Target, a MioC family flavoprotein from Gammaproteobacteria: MADITLISGSTLGGAEYVAEHLAEKLEEAGFSTETLHGPLLEDLTPNGLWLLISSTHGAGDIPDNLQPFYDDLQEKQPDLSGVRFGAIGIGSREYDTFCGAIDKLDALLLSCGAKQIGETLKINILEHDIPEDPAEEWTGSWINLIK

Starting design, a 68-residue minibinder: QRRRGREYSPAEEALVERIDEVIETYKRRIKRLRRSGASEEAVKAARREMYAHIRQYAPEYAAAKAAQ

Predicted complex (target, then binder):
């Protein structure tokens, strides 16, 4: 099992690129990684360390390729008490709800017993047209919290 | 790269494949820029361009999803 499982979702592929970038940086820092783009709940082992990267579609919606994962969590309420996670949201402040998708994912994972490590990073694409830059900086700090 | 999560229609899959090709093209370009010693600003410009191209697919994707 990899040290860190990265879980990404976006409608148009942006979060997936960020996740791949972060996986490279985590491996350079000495962690083994596995990156899953739009996984189903059944693709995951319910323990270990997860890093979620999700964009928000419109006014707070879960991306299409992550919707079944979210729905399964809601329906099945699996025991995730063996899971620790970090979270990165990518969104735009032009909407009333900023990064609503990652907020929903955080709340749902916590309701299943998972433990959040650090604070959720929310990246505003109006300020960061290269979202992997602030994500990389955050990840460098996040590593210190998981050791 | 897996893009699981739900079944896509053939139109949606075709768009996702085209978006993936755009991303791979930019990854290759960025790799070449780094190997040639290009400035950080040149690399950032290429990354910025990639996100702009990906975003241009948003109307087409919405139309394909609505037709499902």
């Amino acid at each position: 099992m990899a040290d860190i499982t990265l879980i990404s979702g976006s409608t148009l592929g942006g979060a997936e690129y960020v996740a791949e970038h972060l996986a490279e940086k985590l491996e350079e820092a000495g962690f083994s990684t596995e990156t899953l783009h739009g996984p189903l709940l059944e693709d995951l082992t319910p323990n270990g360390l997860w890093l979620l990267i999700s964009s928000t579609h419109g006014a707070g919606d879960i991306p299409d390729n992550l919707q079944p994962f979210y729905d399964d969590l809601q329906e099945k309420q699996p025991d995730l008490s063996g899971v620790r996670f970090g979270a990165i949201g990518i969104g735009s402040r032009e909407y009333d709800t900023f990064c609503g998708a990652i907020d929903k994912l955080d709340a749902l994972l916590l309701s299943c017993g998972a433990k959040q490590i650090g604070e959720t990073l929310k990246i505003n694409i109006l300020e960061h047209d290269i979202p992997e830059d602030p994500a990389e900086e955050w990840t460098g700090s996040w590593i210190n919290l998981i050791k | 790269q897996r893009r699981r999560g739900r079944e896509y229609s053939p139109a949606e899959e075709a768009l996702v494949e085209r978006i993936d090709e755009v991303i791979e093209t930019y990854k290759r370009r960025i790799k070449r820029l780094r190997r040639s010693g290009a400035s950080e600003e040149a690399v950032k410009a290429a990354r910025r361009e990639m996100y702009a191209h990906i975003r241009q697919y948003a109307p087409e994707y919405a139309a394909a999803k609505a037709a499902q």

The site on the target combines a loop carrying Thr11, Leu12 and Gly13 with the helix that follows, including Tyr17 and Glu20. It also takes in Asp64 and an acidic stretch from Asp129 to Asp133, which contains the nonpolar Ile130 and Pro131. The binder meets this surface with an N-terminal loop and two helices.

All structures and binding outcomes here come from computation, and none has been measured. Each mutant is made from and compared with the working design, meaning the best-ranked sequence so far.

What does p.Arg48Asn do in the binder's second helix, where arginine rests against target Asp129 and forms a salt bridge with it?

Prediction: The mutant ranks worse. It has no reliable modelled pose, so its contacts are unknown, but a short, neutral asparagine presumably cannot replace the charge pairing.

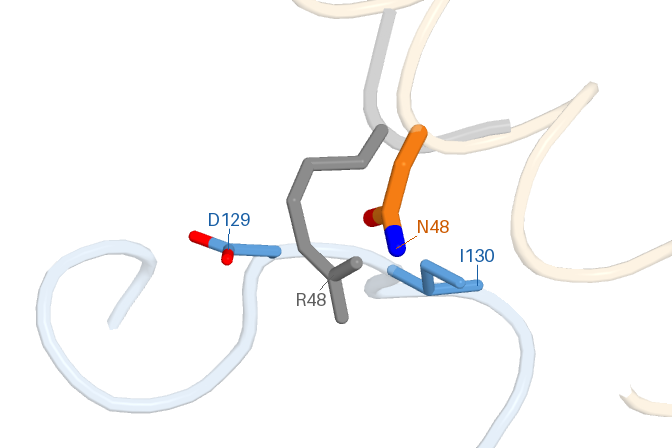
Binder p.Arg48Asn is shown by target Asp129 and Ile130, with the old side chain gray, the new one orange and target residues blue. Throughout, dashed lines are the polar contacts of just the one model drawn; the text goes by what most predictions agree on, which may be fewer bonds.

Binder Tyr61, in the second helix, lies against target Thr11 and Leu12 and hydrogen-bonds to Asp64. How does p.Tyr61Arg fare?

Prediction: Computed binding goes down, and the binder cannot be placed with confidence. Arginine could in principle pair with an aspartate, but it is probably a poor substitute for an aromatic ring against this target loop.

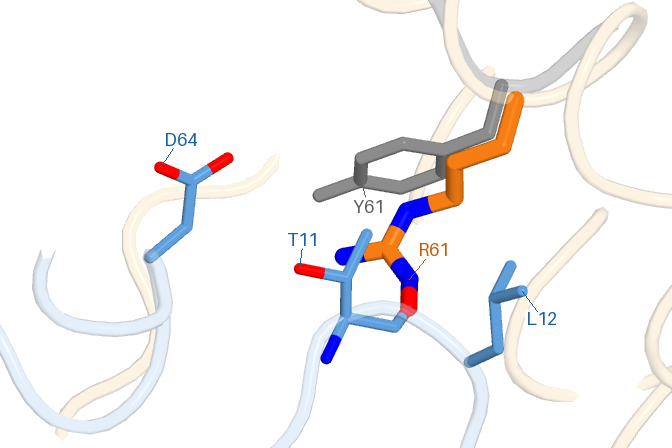
Binder p.Tyr61Arg appears with target Thr11, Leu12 and Asp64.

Further along that helix, binder Lys65 touches target Asp64 and makes a salt bridge to it. What follows from p.Lys65Leu?

Prediction: The substitution is predicted to destabilize the complex. No dependable pose emerges, though a purely nonpolar side chain is plausibly a bad neighbor for a carboxylate.

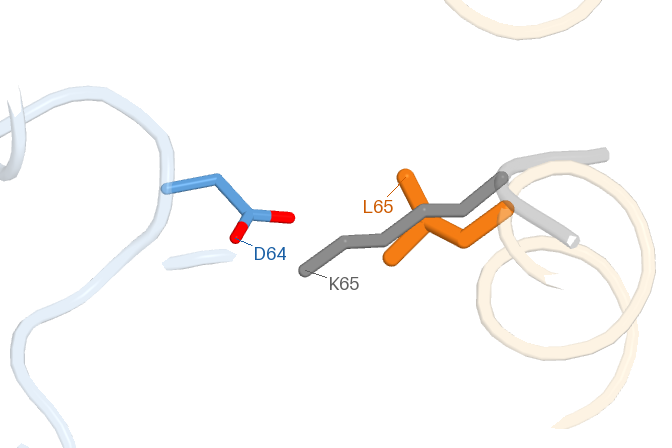
The p.Lys65Leu mutant is laid onto the earlier design's pose, beside target Asp64.

What happens with p.Ile54Arg, which replaces a second-helix isoleucine in contact with target Leu12?

Prediction: This mutant ranks worse, and its position on the target is uncertain. The likely cost is putting a long, charged side chain where two hydrocarbon groups meet.

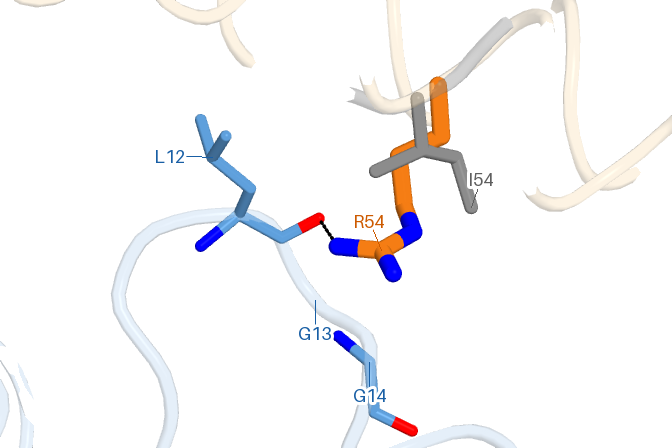
Binder p.Ile54Arg is drawn with target Leu12, Gly13 and Gly14.

Binder Ile19 reaches the same target Leu12 from the first helix. How does the complex respond to p.Ile19Arg?

Prediction: Computed binding drops, so the starting sequence remains the working design. There is no trustworthy pose to inspect, but arginine probably cannot reproduce isoleucine's fit against the leucine.

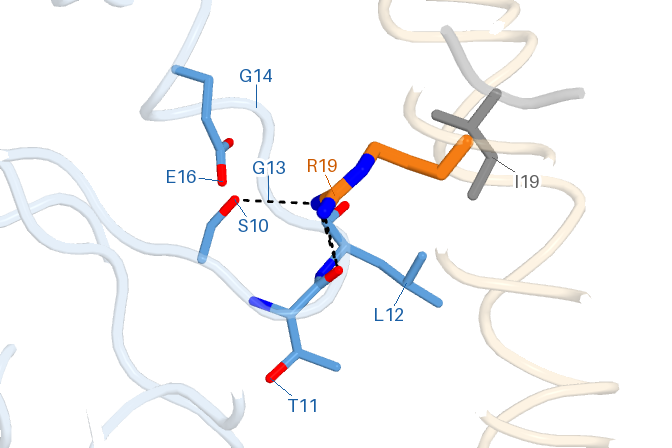
Binder p.Ile19Arg is shown near target Ser10 through Gly14 and Glu16.

In the second helix, binder Tyr51 contacts target Pro131 and Glu132 and hydrogen-bonds to the latter. What is the effect of p.Tyr51Trp?

Prediction: The mutant ranks far better and becomes the working design. Tryptophan keeps the Pro131 contact and the hydrogen bond to Glu132 while also reaching target Gly14, Tyr17 and Val18. Its larger ring system seems to fill the space between two parts of the site while still offering a hydrogen-bond donor. The gain comes despite the loss of a backbone hydrogen bond between binder Gly5 and target Gly38.

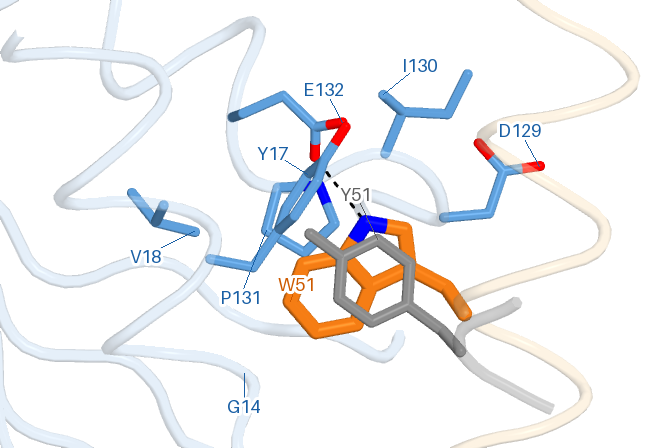
Binder p.Tyr51Trp appears among target Gly14, Tyr17, Val18, Pro131 and Glu132.

One helical turn away, binder Arg47 leans on target Ile130 and forms salt bridges with Glu132 and Asp133. Where does p.Arg47Asp rank?

Prediction: It ranks far worse. Aspartate still touches Ile130, but the salt bridges vanish and its negative charge sits near Glu132. The binder shifts, separating its Trp51 from target Tyr17 and its Ile54 from target Leu12. Turning attraction into repulsion is the likely cause.

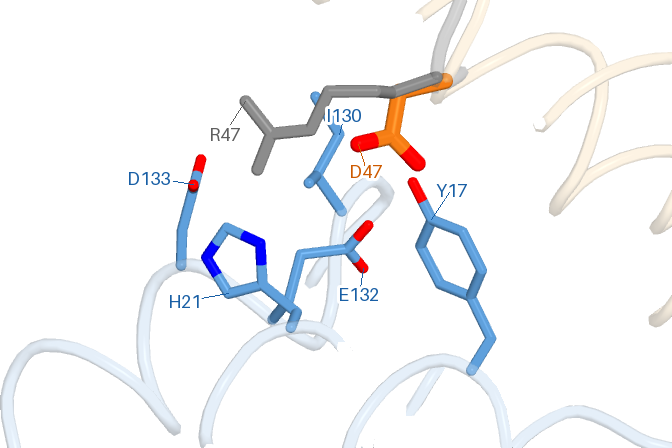
Binder p.Arg47Asp is drawn with target Tyr17, His21, Ile130, Glu132 and Asp133.

In the working design, binder Lys65 still forms its salt bridge with target Asp64. What does p.Lys65Gln do?

Prediction: Computed binding is about the same, and lysine stays. Glutamine trades the salt bridge for a hydrogen bond to target His57, while binder Trp51 and Ile54 lose their contacts with target Tyr17 and Leu12, respectively. Together with the leucine mutant, made in an earlier background, this suggests that polarity matters more than charge here.

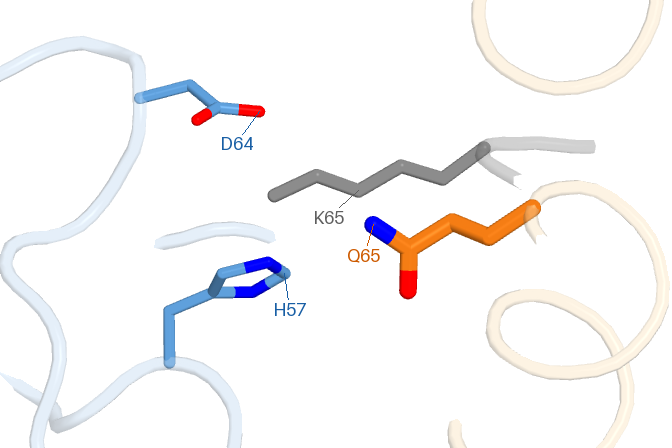
Binder p.Lys65Gln is shown with target His57 and Asp64.

Gly5, in the binder's loop, only grazes target Gly38, Asp64, Asn65 and Pro68. How does p.Gly5Lys compare?

Prediction: It is predicted to destabilize the complex, even though lysine settles against target Gln67 and Pro68. The contacts do not explain this result; the loop may depend on glycine's backbone freedom.

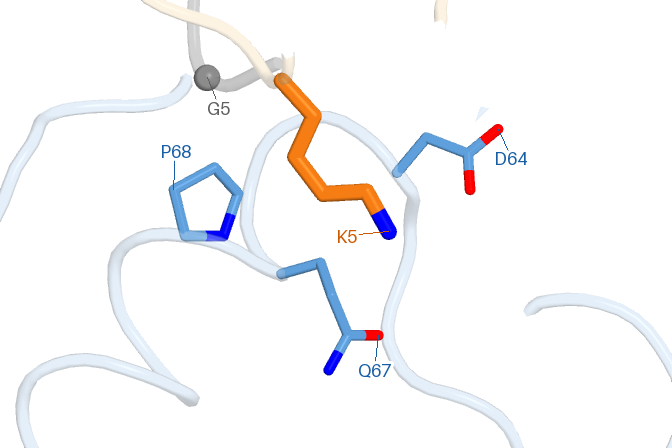
For p.Gly5Lys, the old binder is laid onto the new pose near target Asp64, Gln67 and Pro68.

What comes of p.Ile19Leu, which puts an isomer of isoleucine at the first-helix position touching target Leu12?

Prediction: Computed binding goes down. The new leucine still meets target Leu12, but binder Ile54 no longer does. Since arginine also ranks worse here, the position appears to favor isoleucine's particular shape as well as its nonpolar character.

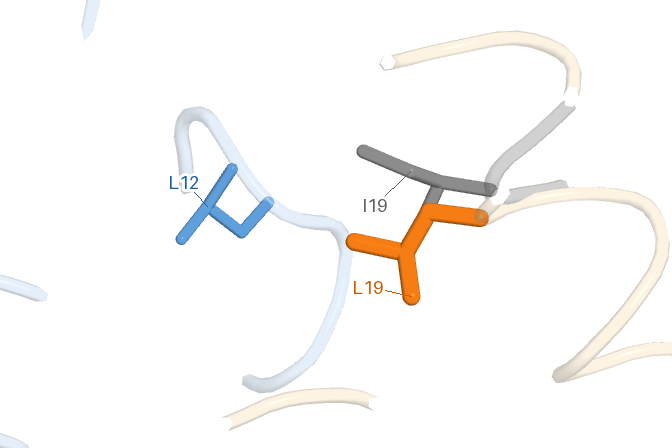
Binder p.Ile19Leu appears beside target Leu12.

Binder Lys44, in the second helix, lies along target Ile130. What is the outcome of p.Lys44Arg?

Prediction: The substitution is predicted to stabilize the complex and joins Trp51 in the working design. Arginine retains the Ile130 contact and adds a salt bridge to target Asp133, probably through its longer reach and broader charged group. Elsewhere, binder Arg55 now touches target Ile125 and hydrogen-bonds to its backbone, which may also help. Binder Ile54 loses its contact with target Leu12, and binder Lys65 its salt bridge to Asp64.

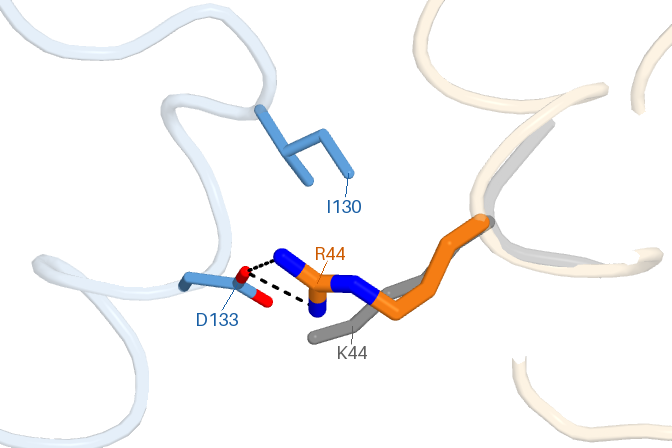
Binder p.Lys44Arg is drawn with target Ile130 and Asp133.

Binder Arg48 now contacts both Asp129 and Ile130 on the target, keeping its salt bridge to Asp129. How does p.Arg48Met fare?

Prediction: The mutant ranks worse. Methionine touches both target residues but cannot form the salt bridge. With neutral asparagine also ranking worse, the positive charge looks like the important feature.

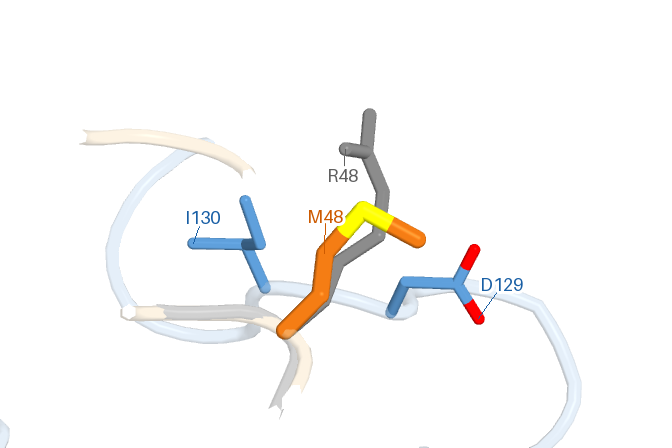
Binder p.Arg48Met is shown next to target Asp129 and Ile130.

Ala58, in the binder's second helix, makes only glancing contact with target Leu12. What does p.Ala58Leu change?

Prediction: The ranking is essentially unchanged, so alanine is retained. Leucine reaches target Tyr95 and Ile125, and binder Arg6, Tyr8 and Trp51 gain contacts with target Gln67, Thr11 and Glu132, respectively. Why these additions bring no computed benefit is unclear.

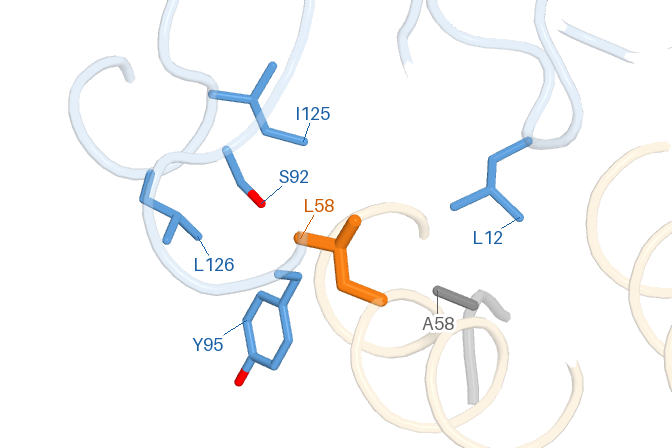
Binder p.Ala58Leu appears with target Leu12, Ser92, Tyr95, Ile125 and Leu126.

From the binder's loop, Arg6 sits against target Asp64 in a salt bridge. What follows from p.Arg6Asn?

Prediction: Computed binding falls. Asparagine stays in contact with Asp64 but offers no opposite charge. Binder Lys65 regains its own salt bridge to that aspartate, apparently without making up the loss.

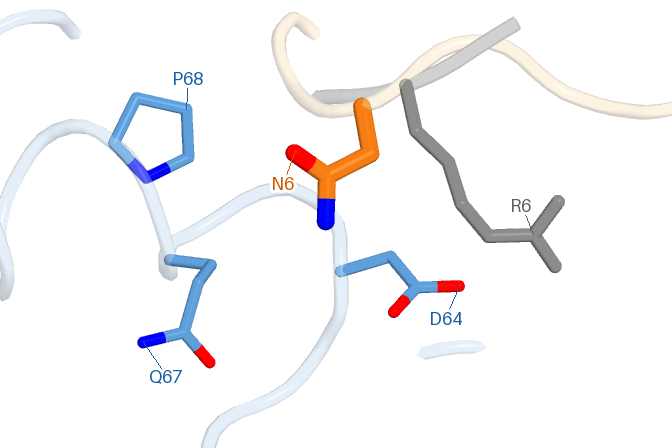
Binder p.Arg6Asn is drawn near target Asp64, Gln67 and Pro68.

Binder Ile23, in the first helix, rests on target Gly13. Where does p.Ile23Leu rank?

Prediction: It ranks worse, although leucine keeps the Gly13 contact. Binder Arg34 gains a salt bridge to target Glu24 but also nears the like-charged Lys25, and binder Glu12 approaches target Asp64. The different branching may fit the glycine's exposed backbone less well, but the contacts give no clear answer.

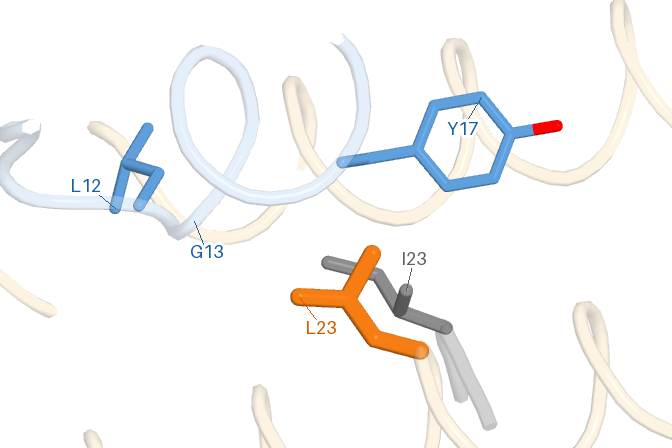
Binder p.Ile23Leu is shown with target Leu12, Gly13 and Tyr17.

Tyr57, in the binder's second helix, presses against target Leu12. What is the effect of p.Tyr57Thr?

Prediction: Computed binding goes up, and the mutant becomes the working design. Threonine touches the same Leu12, so contacts alone do not account for the gain. A compact side chain may simply fit more easily there.

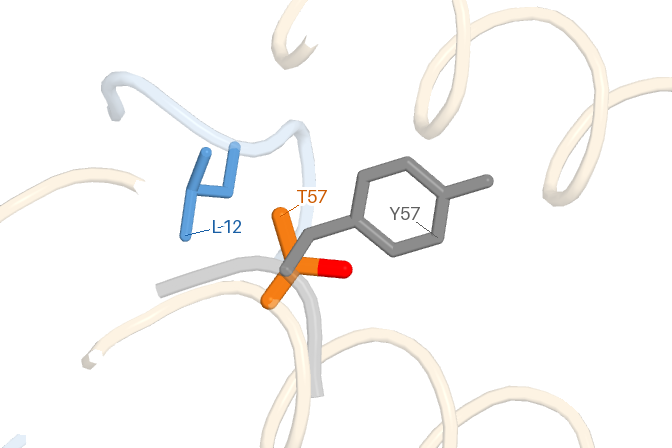
Binder p.Tyr57Thr appears next to target Leu12.

The best design overall carries p.Lys44Arg, p.Tyr51Trp and p.Tyr57Thr, and ranks far better than the start: QRRRGREYSPAEEALVERIDEVIETYKRRIKRLRRSGASEEAVRAARREMWAHIRQTAPEYAAAKAAQ

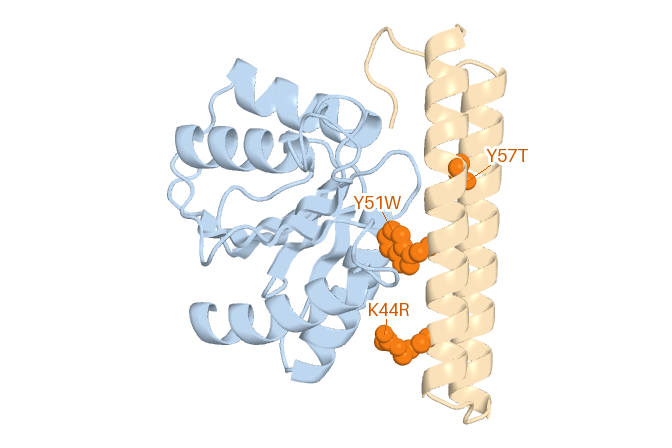
The whole final complex is shown with the target pale blue, the binder pale orange and side chains that differ from the start as orange spheres.

Against this target, the predictions favor tryptophan at binder position 51, where it spans target Gly14, Val18 and Pro131 and hydrogen-bonds to Glu132. They also favor arginines at binder positions 44, 47 and 48, which lie against target Ile130 and pair with Asp133, Glu132 and Asp129, respectively. Near target Asp64, they prefer binder Arg6, glycine at position 5 and a polar residue at position 65.

Around target Leu12 and Gly13, the preferred binder side chains are uncharged and specific in shape: isoleucine at 19 and 23, threonine at 57 and tyrosine at 61. The predictions argue against arginine at binder positions 19, 54 and 61, leucine at 19, 23 and 65, loss of positive charge at 6 or 48, and above all a negative charge at 47.